Nanobody substitutions against a CARD domain-containing protein

The target is a CARD domain-containing protein from Hyloidea.

Target sequence: MGNKARGELKGFRLQLVERCSEPLIKGLIDELIDEKILSDAEMETIIQGNALRADKCRLLIDIVIGKGDKSCNKLLQKIREKDPALSEDLGITDNPKNNNNSTLDLIGSSEPQSFFMA

Starting nanobody: QVQLQESGGGLVQPGGSLRLSCAASGDTSRITSVGWYRQAPGHQRELVAVKYADDSTVYTESVKGRFTISRDNARKMVYLQMNSLKPEDTAVYYCNANEDNDDDDDYYYEDYWGQGTQVTVSS

Predicted starting complex, target first:
Amino acid sequence: MGNKARGELKGFRLQLVERCSEPLIKGLIDELIDEKILSDAEMETIIQGNALRADKCRLLIDIVIGKGDKSCNKLLQKIREKDPALSEDLGITDNPKNNNNSTLDLIGSSEPQSFFMA
Amino acid sequence: QVQLQESGGGLVQPGGSLRLSCAASGDTSRITSVGWYRQAPGHQRELVAVKYADDSTVYTESVKGRFTISRDNARKMVYLQMNSLKPEDTAVYYCNANEDNDDDDDYYYEDYWGQGTQVTVSS
Repeated sequence: MGNKARGELKGFRLQLVERCSEPLIKGLIDELIDEKILSDAEMETIIQGNALRADKCRLLIDIVIGKGDKSCNKLLQKIREKDPALSEDLGITDNPKNNNNSTLDLIGSSEPQSFFMA
Repeated sequence: QVQLQESGGGLVQPGGSLRLSCAASGDTSRITSVGWYRQAPGHQRELVAVKYADDSTVYTESVKGRFTISRDNARKMVYLQMNSLKPEDTAVYYCNANEDNDDDDDYYYEDYWGQGTQVTVSS
């Protein structure tokens, strides 16, 4: 339940890496900094530590996936807002929850709440 | 407040190995990721490796296949195993922990940094 957006983002990852333009990537980073989802250090690594657009996109998505379902939902929302055409083409929508048959939901359902679990 | 202390840096020859350690103390209950960044003189700080609570990892491209991040939750330790070291890996390595602060519906983070440990790869 609380991992639906994370599963969706994982499912779109390959196509997003192939299709996200550099201006879209930079705009998403700006939005996520403003939302306090990304740190300045993470932004610097994505933008200045990677020469290739695909590597920037890959790292952005993987960082957001690691941060959890709320962050993934925000990223998907910002993609829909900033690039409606890409979103429509890939099927990134305000869609209702998928049922339990989706393989995209399998990984995220048991994630621990804190890094150092007691 | 969270405190981070790095150790394990030093001088090593090219092709050698080092293991960095990061000990976390204080209230770690909201930490959601721990990772390693590095900074060489005259360069910006860059991400090296981050591990998240779900055990997923992110590595910068130049270290993939050579560096491995791991953790010991009982001891509140995070490690960076660095193999096949190259002169370009020379830097101060910093442990970084991100804290997820969720007092409303908006996600935000705070982070903590160690003081750094020097790694020098030189023949």

All structures and binding outcomes here are computed predictions, untested by experiment.

1. The binder's Thr32, in CDR1, only grazes target Gln113 and Phe115. What does Thr32→Ser do?

Prediction: The ranking is essentially unchanged, so the starting nanobody remains the incumbent, the design to beat. Serine grazes the same residues, suggesting that threonine's methyl group adds little at this stage.

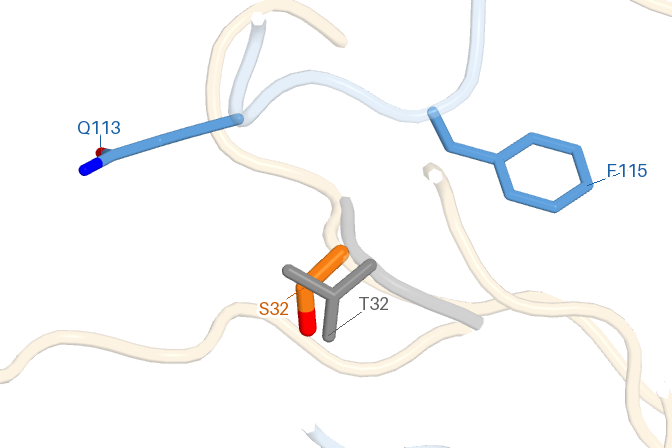
Thr32→Ser beside target Gln113 and Phe115, with the old side chain gray, the new one orange and target residues blue. Here and below, any dashes link polar atoms that lie close in one sampled model; the text goes by what most predictions agree on, which may be fewer bonds.

2. In CDR3, Tyr109 lies against target Lys36, Ile37, Leu38 and Ser39, hydrogen bonding to the backbones of Lys36 and Ser39. How does Tyr109→Met fare?

Prediction: Predicted affinity rises, and this design becomes the incumbent. Methionine keeps the backbone bond to Lys36 and the packing against Ile37, while binder Asn98 gains a hydrogen bond to target Lys67. A flexible side chain may let the loop settle better.

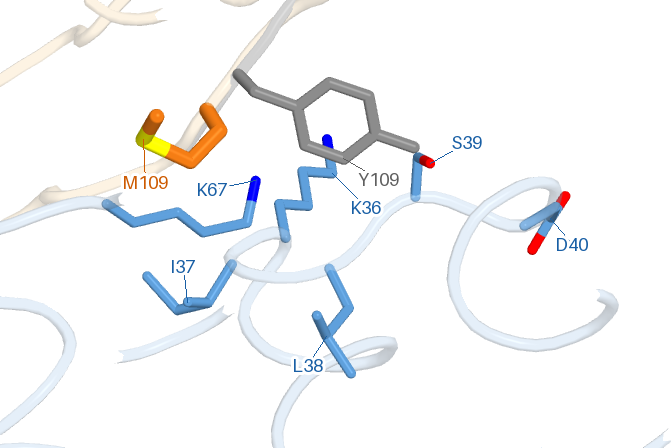
Tyr109→Met with target Lys36 through Asp40 and Lys67.

3. Tyr52, in CDR2, rests on target Gly66 and Lys67. What follows from Tyr52→Arg?

Prediction: A large predicted loss. The binder cannot be placed reliably, so its contacts are unknown. A positive charge beside Lys67 may be a poor exchange for a ring.

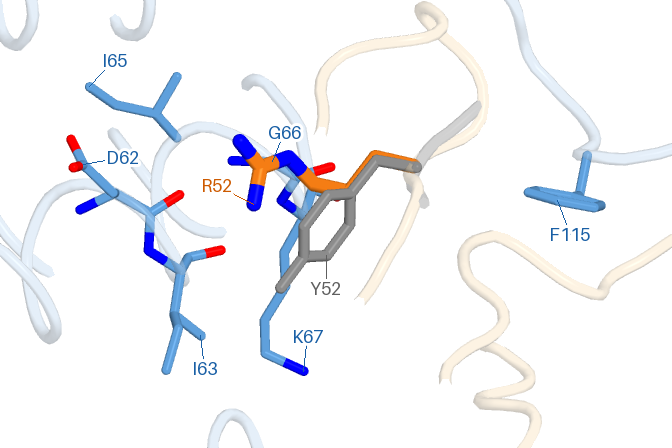
Tyr52→Arg laid onto the earlier pose, near target Asp62, Gly66 and Lys67.

4. Ala53, in CDR2, scarcely reaches target Ser114 and Phe115. What happens with Ala53→Trp?

Prediction: The design ranks far higher and takes over as incumbent. Tryptophan contacts target Arg6, Lys67, Gly68, Glu111, Pro112 and Gln113 and hydrogen bonds to the Glu111 backbone. Binder Thr32 now meets Pro112 too. The broad indole probably bridges separate stretches of the target, outweighing losses that include binder Asn98's hydrogen bond.

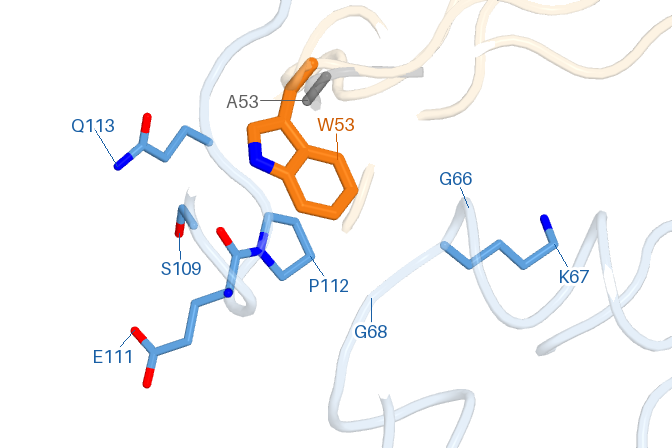
Ala53→Trp among target Lys67, Gly68, Glu111, Pro112 and Gln113.

5. Ser33, in CDR1, brushes target Phe115. Does Ser33→Phe change the ranking?

Prediction: It ranks lower, so serine stays. The ring reaches target Lys67, and binder Tyr52 gains a hydrogen bond to the backbone of target Ile63. These added contacts do not explain the loss.

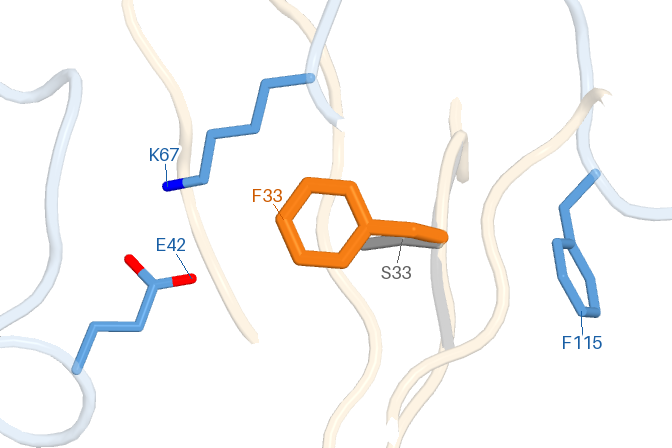
Ser33→Phe with target Glu42, Lys67 and Phe115.

6. What about Ser33→Lys, at that same position on the fringe of target Phe115?

Prediction: Predicted binding is much weaker, and no dependable pose emerges. Lysine's length, or repulsion from target Lys67, could be responsible.

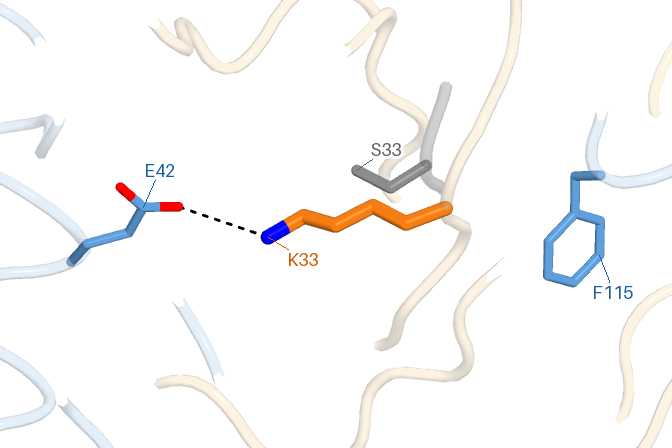
Ser33→Lys with target Glu42 and Phe115.

7. The backbone of binder Ser29 bonds to target Ser114, Tyr52 covers target Gly66 and Lys67, and CDR3's Asn98 skims target Glu42 and Lys67. How does Ser29→Glu + Tyr52→His + Asn98→Leu compare?

Prediction: It ranks far below the incumbent. Glu29 keeps the backbone bond, His52 turns to target Arg13 and Asp62, and Leu98 makes little contact. Binder Trp53 loses target Lys67 and Gly68, which may be costly, but no single substitution can be blamed.

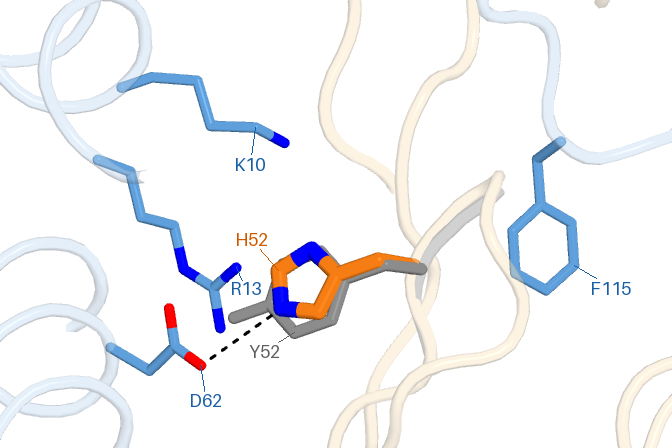
Tyr52→His near target Arg13 and Asp62, with the old binder laid onto the new pose.

8. Tyr107, in CDR3, leans on target Ile37 and Lys70. What is the effect of Tyr107→Asp?

Prediction: Predicted affinity falls sharply. Aspartate forms a salt bridge with Lys70 but gives up Ile37. The charge pair apparently cannot replace the ring's hydrophobic packing.

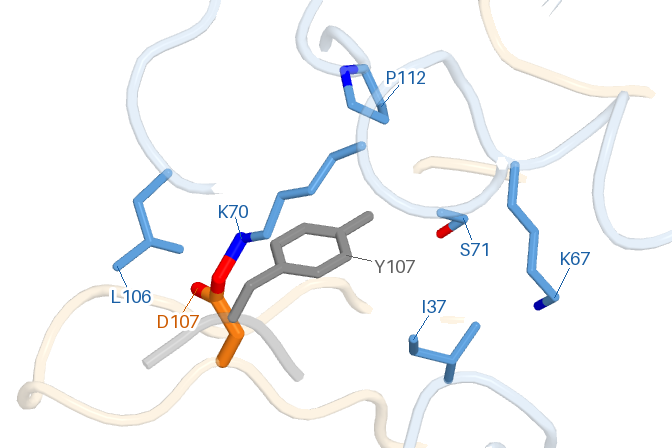
Tyr107→Asp with target Ile37, Lys70 and Ser71.

9. Binder Trp53 spans target Arg6, Lys67, Gly68 and Glu111 through Gln113. Where does Trp53→Val rank?

Prediction: Far lower, so tryptophan is retained. Valine makes a backbone bond with target Gly66 and touches Pro112, Ser114 and Phe115, while binder Val58 and Trp113 lose target Asp62 and Ala41, respectively. Like alanine, valine seems too small to bridge this site.

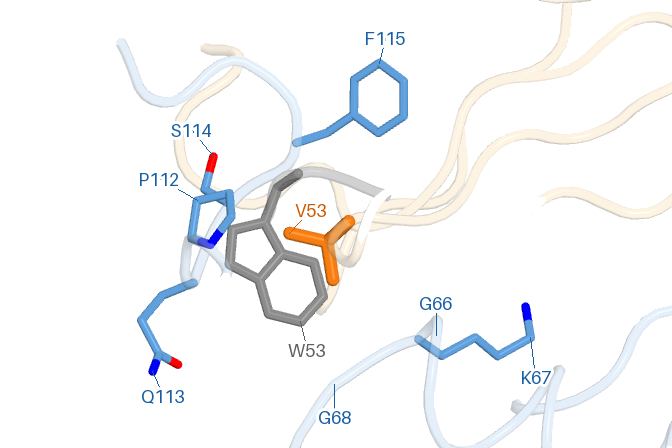
Trp53→Val with target Gly66 through Gly68 and Pro112 through Phe115.

10. Ser56, in CDR2, has only glancing contact with target Arg6. What comes of Ser56→Pro?

Prediction: The predicted loss is large. Proline's own contact is just as marginal, but binder Trp53 leaves target Lys67 and Gly68. Its constrained backbone may reshape the loop that presents the tryptophan.

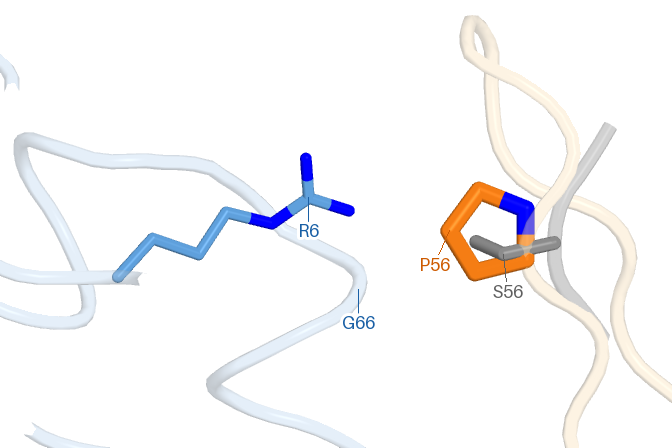
Ser56→Pro with target Arg6 and Gly66.

11. Binder Ser33 grazes target Phe115, CDR2's Lys51 presses against it, and CDR3's Tyr108 lies along target Lys36. How does Ser33→Leu + Lys51→Asp + Tyr108→Ile perform?

Prediction: Modelled binding is far weaker, with no trustworthy pose. Crowding, a carboxylate near Phe115 or lost aromatic packing could each contribute, and their effects cannot be separated.

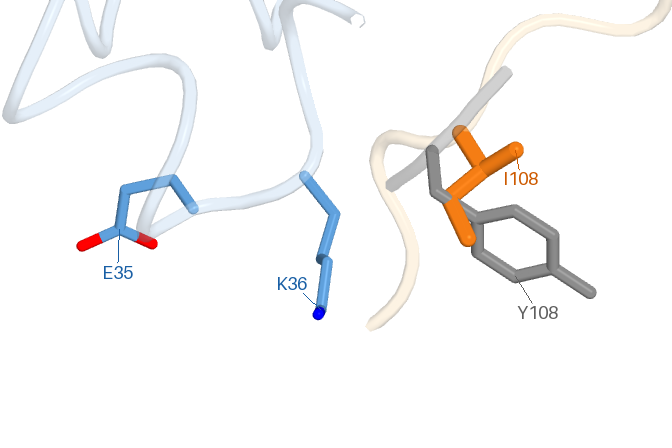
Tyr108→Ile with target Glu35 and Lys36.

12. The ring of binder Tyr52 sits over target Gly66 and Lys67. What does Tyr52→Gly do?

Prediction: Predicted affinity falls. Glycine hardly reaches the target, binder Trp53 loses target Glu111 and Pro112, and binder Thr32 also leaves Pro112. The ring probably both supplies packing and positions its neighbours.

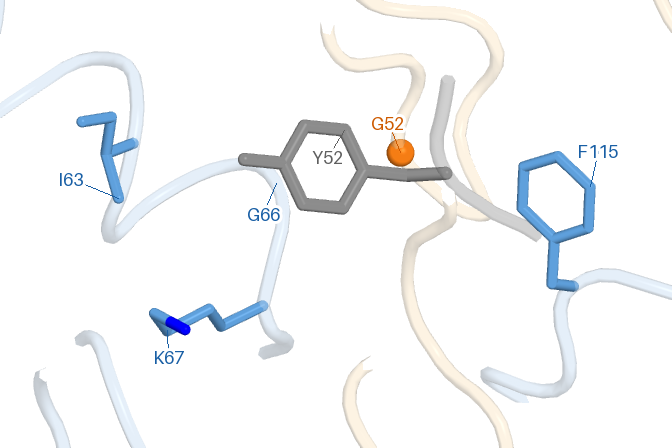
Tyr52→Gly with target Ile63, Gly66, Lys67 and Phe115.

13. In the incumbent, Thr32 contacts target Pro112. How does the similarly shaped side chain in Thr32→Val fare?

Prediction: The design ranks lower. Valine loses Pro112, and binder Trp53 shifts from target Lys67, Gly68 and Glu111 toward Gly66 and Ser114. The hydroxyl may matter, which fits the neutral result for serine, although that design lacks Trp53.

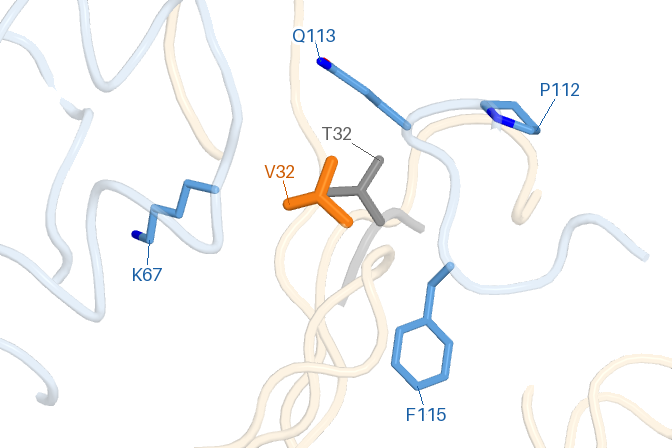
Thr32→Val with target Lys67, Pro112, Gln113 and Phe115.

14. Binder Ser33 still only brushes target Phe115. What results from Ser33→Ile?

Prediction: Expected affinity drops steeply. Isoleucine reaches target Lys67 and binder Tyr107 bonds to target Ser71, but binder Val58 loses target Asp62. Bulk here may disturb the fit, since phenylalanine and lysine also lose as lone substitutions.

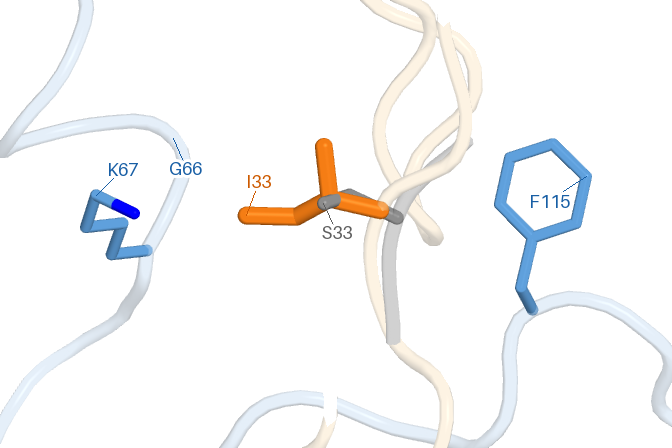
Ser33→Ile with target Gly66, Lys67 and Phe115.

15. Binder Ser33 borders target Phe115, Tyr52 rests on target Gly66 and Lys67, and Met109 touches target Lys67 while bonding to the Lys36 backbone. What happens with Ser33→Phe + Tyr52→Phe + Met109→Phe?

Prediction: Predicted binding is stronger, making this the incumbent. All the new rings contact Lys67. Phe52 retains Gly66, and Phe109 keeps the backbone bond while adding target Ile37. Together they may enclose the hydrocarbon stem of Lys67. Ser33→Phe alone is a predicted loss, so the gain depends on its companions, though their individual shares are unknown.

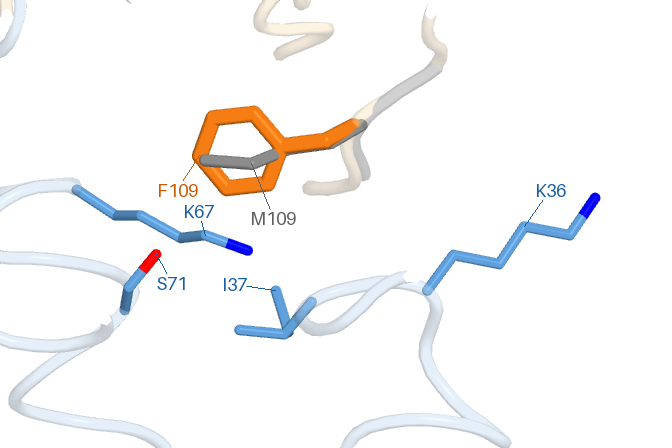
Met109→Phe with target Lys36, Ile37, Lys67 and Ser71.

16. Asp54, in CDR2, forms a salt bridge with target Arg6. How does Asp54→Phe compare?

Prediction: It ranks far lower. The pose shifts, Phe54 lands on target Asp62, and binder Thr32, Phe33 and Tyr37 lose target Pro112, Lys67 and Ala41, respectively. The salt bridge likely helps orient the nanobody.

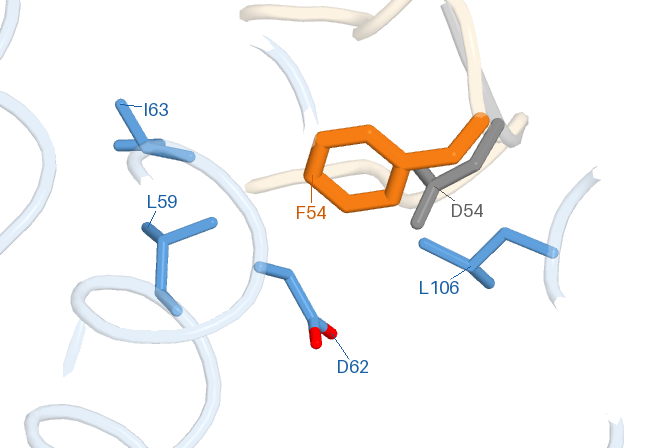
Asp54→Phe near target Leu59, Asp62 and Ile63, with the old binder laid onto the new pose.

17. Binder Lys51 lies against target Phe115. What does Lys51→Ile bring?

Prediction: Predicted affinity holds about level, and the incumbent stays. Isoleucine also contacts Phe115, suggesting that nonpolar surface matters more here than positive charge.

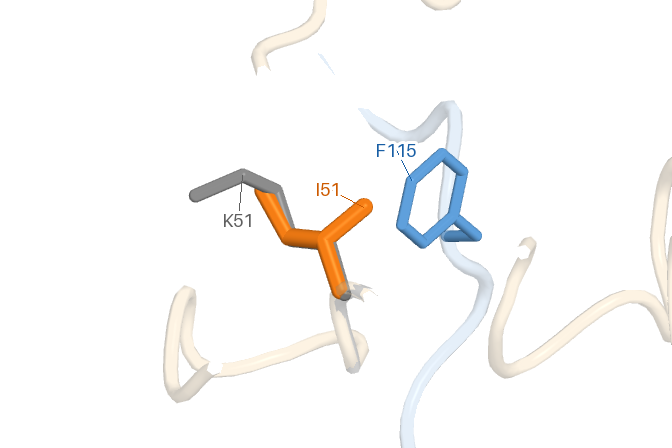
Lys51→Ile beside target Phe115.

The best design carries Ser33→Phe + Tyr52→Phe + Ala53→Trp + Tyr109→Phe. It ranks far higher than the start, and its interface is predicted with confidence.

Final sequence: QVQLQESGGGLVQPGGSLRLSCAASGDTSRITFVGWYRQAPGHQRELVAVKFWDDSTVYTESVKGRFTISRDNARKMVYLQMNSLKPEDTAVYYCNANEDNDDDDDYYFEDYWGQGTQVTVSS

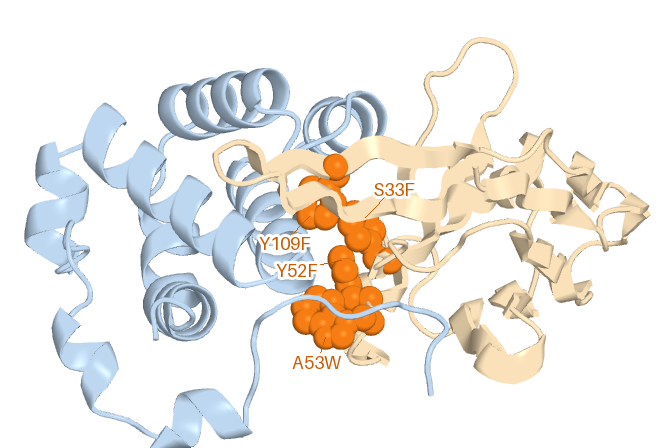
The whole final complex, with the target pale blue, the binder pale orange and side chains that differ from the start as orange spheres.

Against this target, the predictions favor a large aromatic at binder position 53, where tryptophan links target Arg6, Lys67 and the Glu111 to Gln113 loop. They favor phenylalanines at 33, 52 and 109 as a set around target Lys67, tyrosine at 107 against target Ile37, aspartate at 54 opposite target Arg6, and a small hydroxyl-bearing residue at 32. Position 51 accepts lysine or isoleucine. CDR1 and framework residues also cradle target Phe115 and Phe116, though most of those positions are untested.

The predictions argue against enlarging residue 33 alone, putting arginine or glycine at 52, shrinking Trp53, placing proline at 56, or trading Tyr107's ring for a negative charge or Asp54's charge for a ring.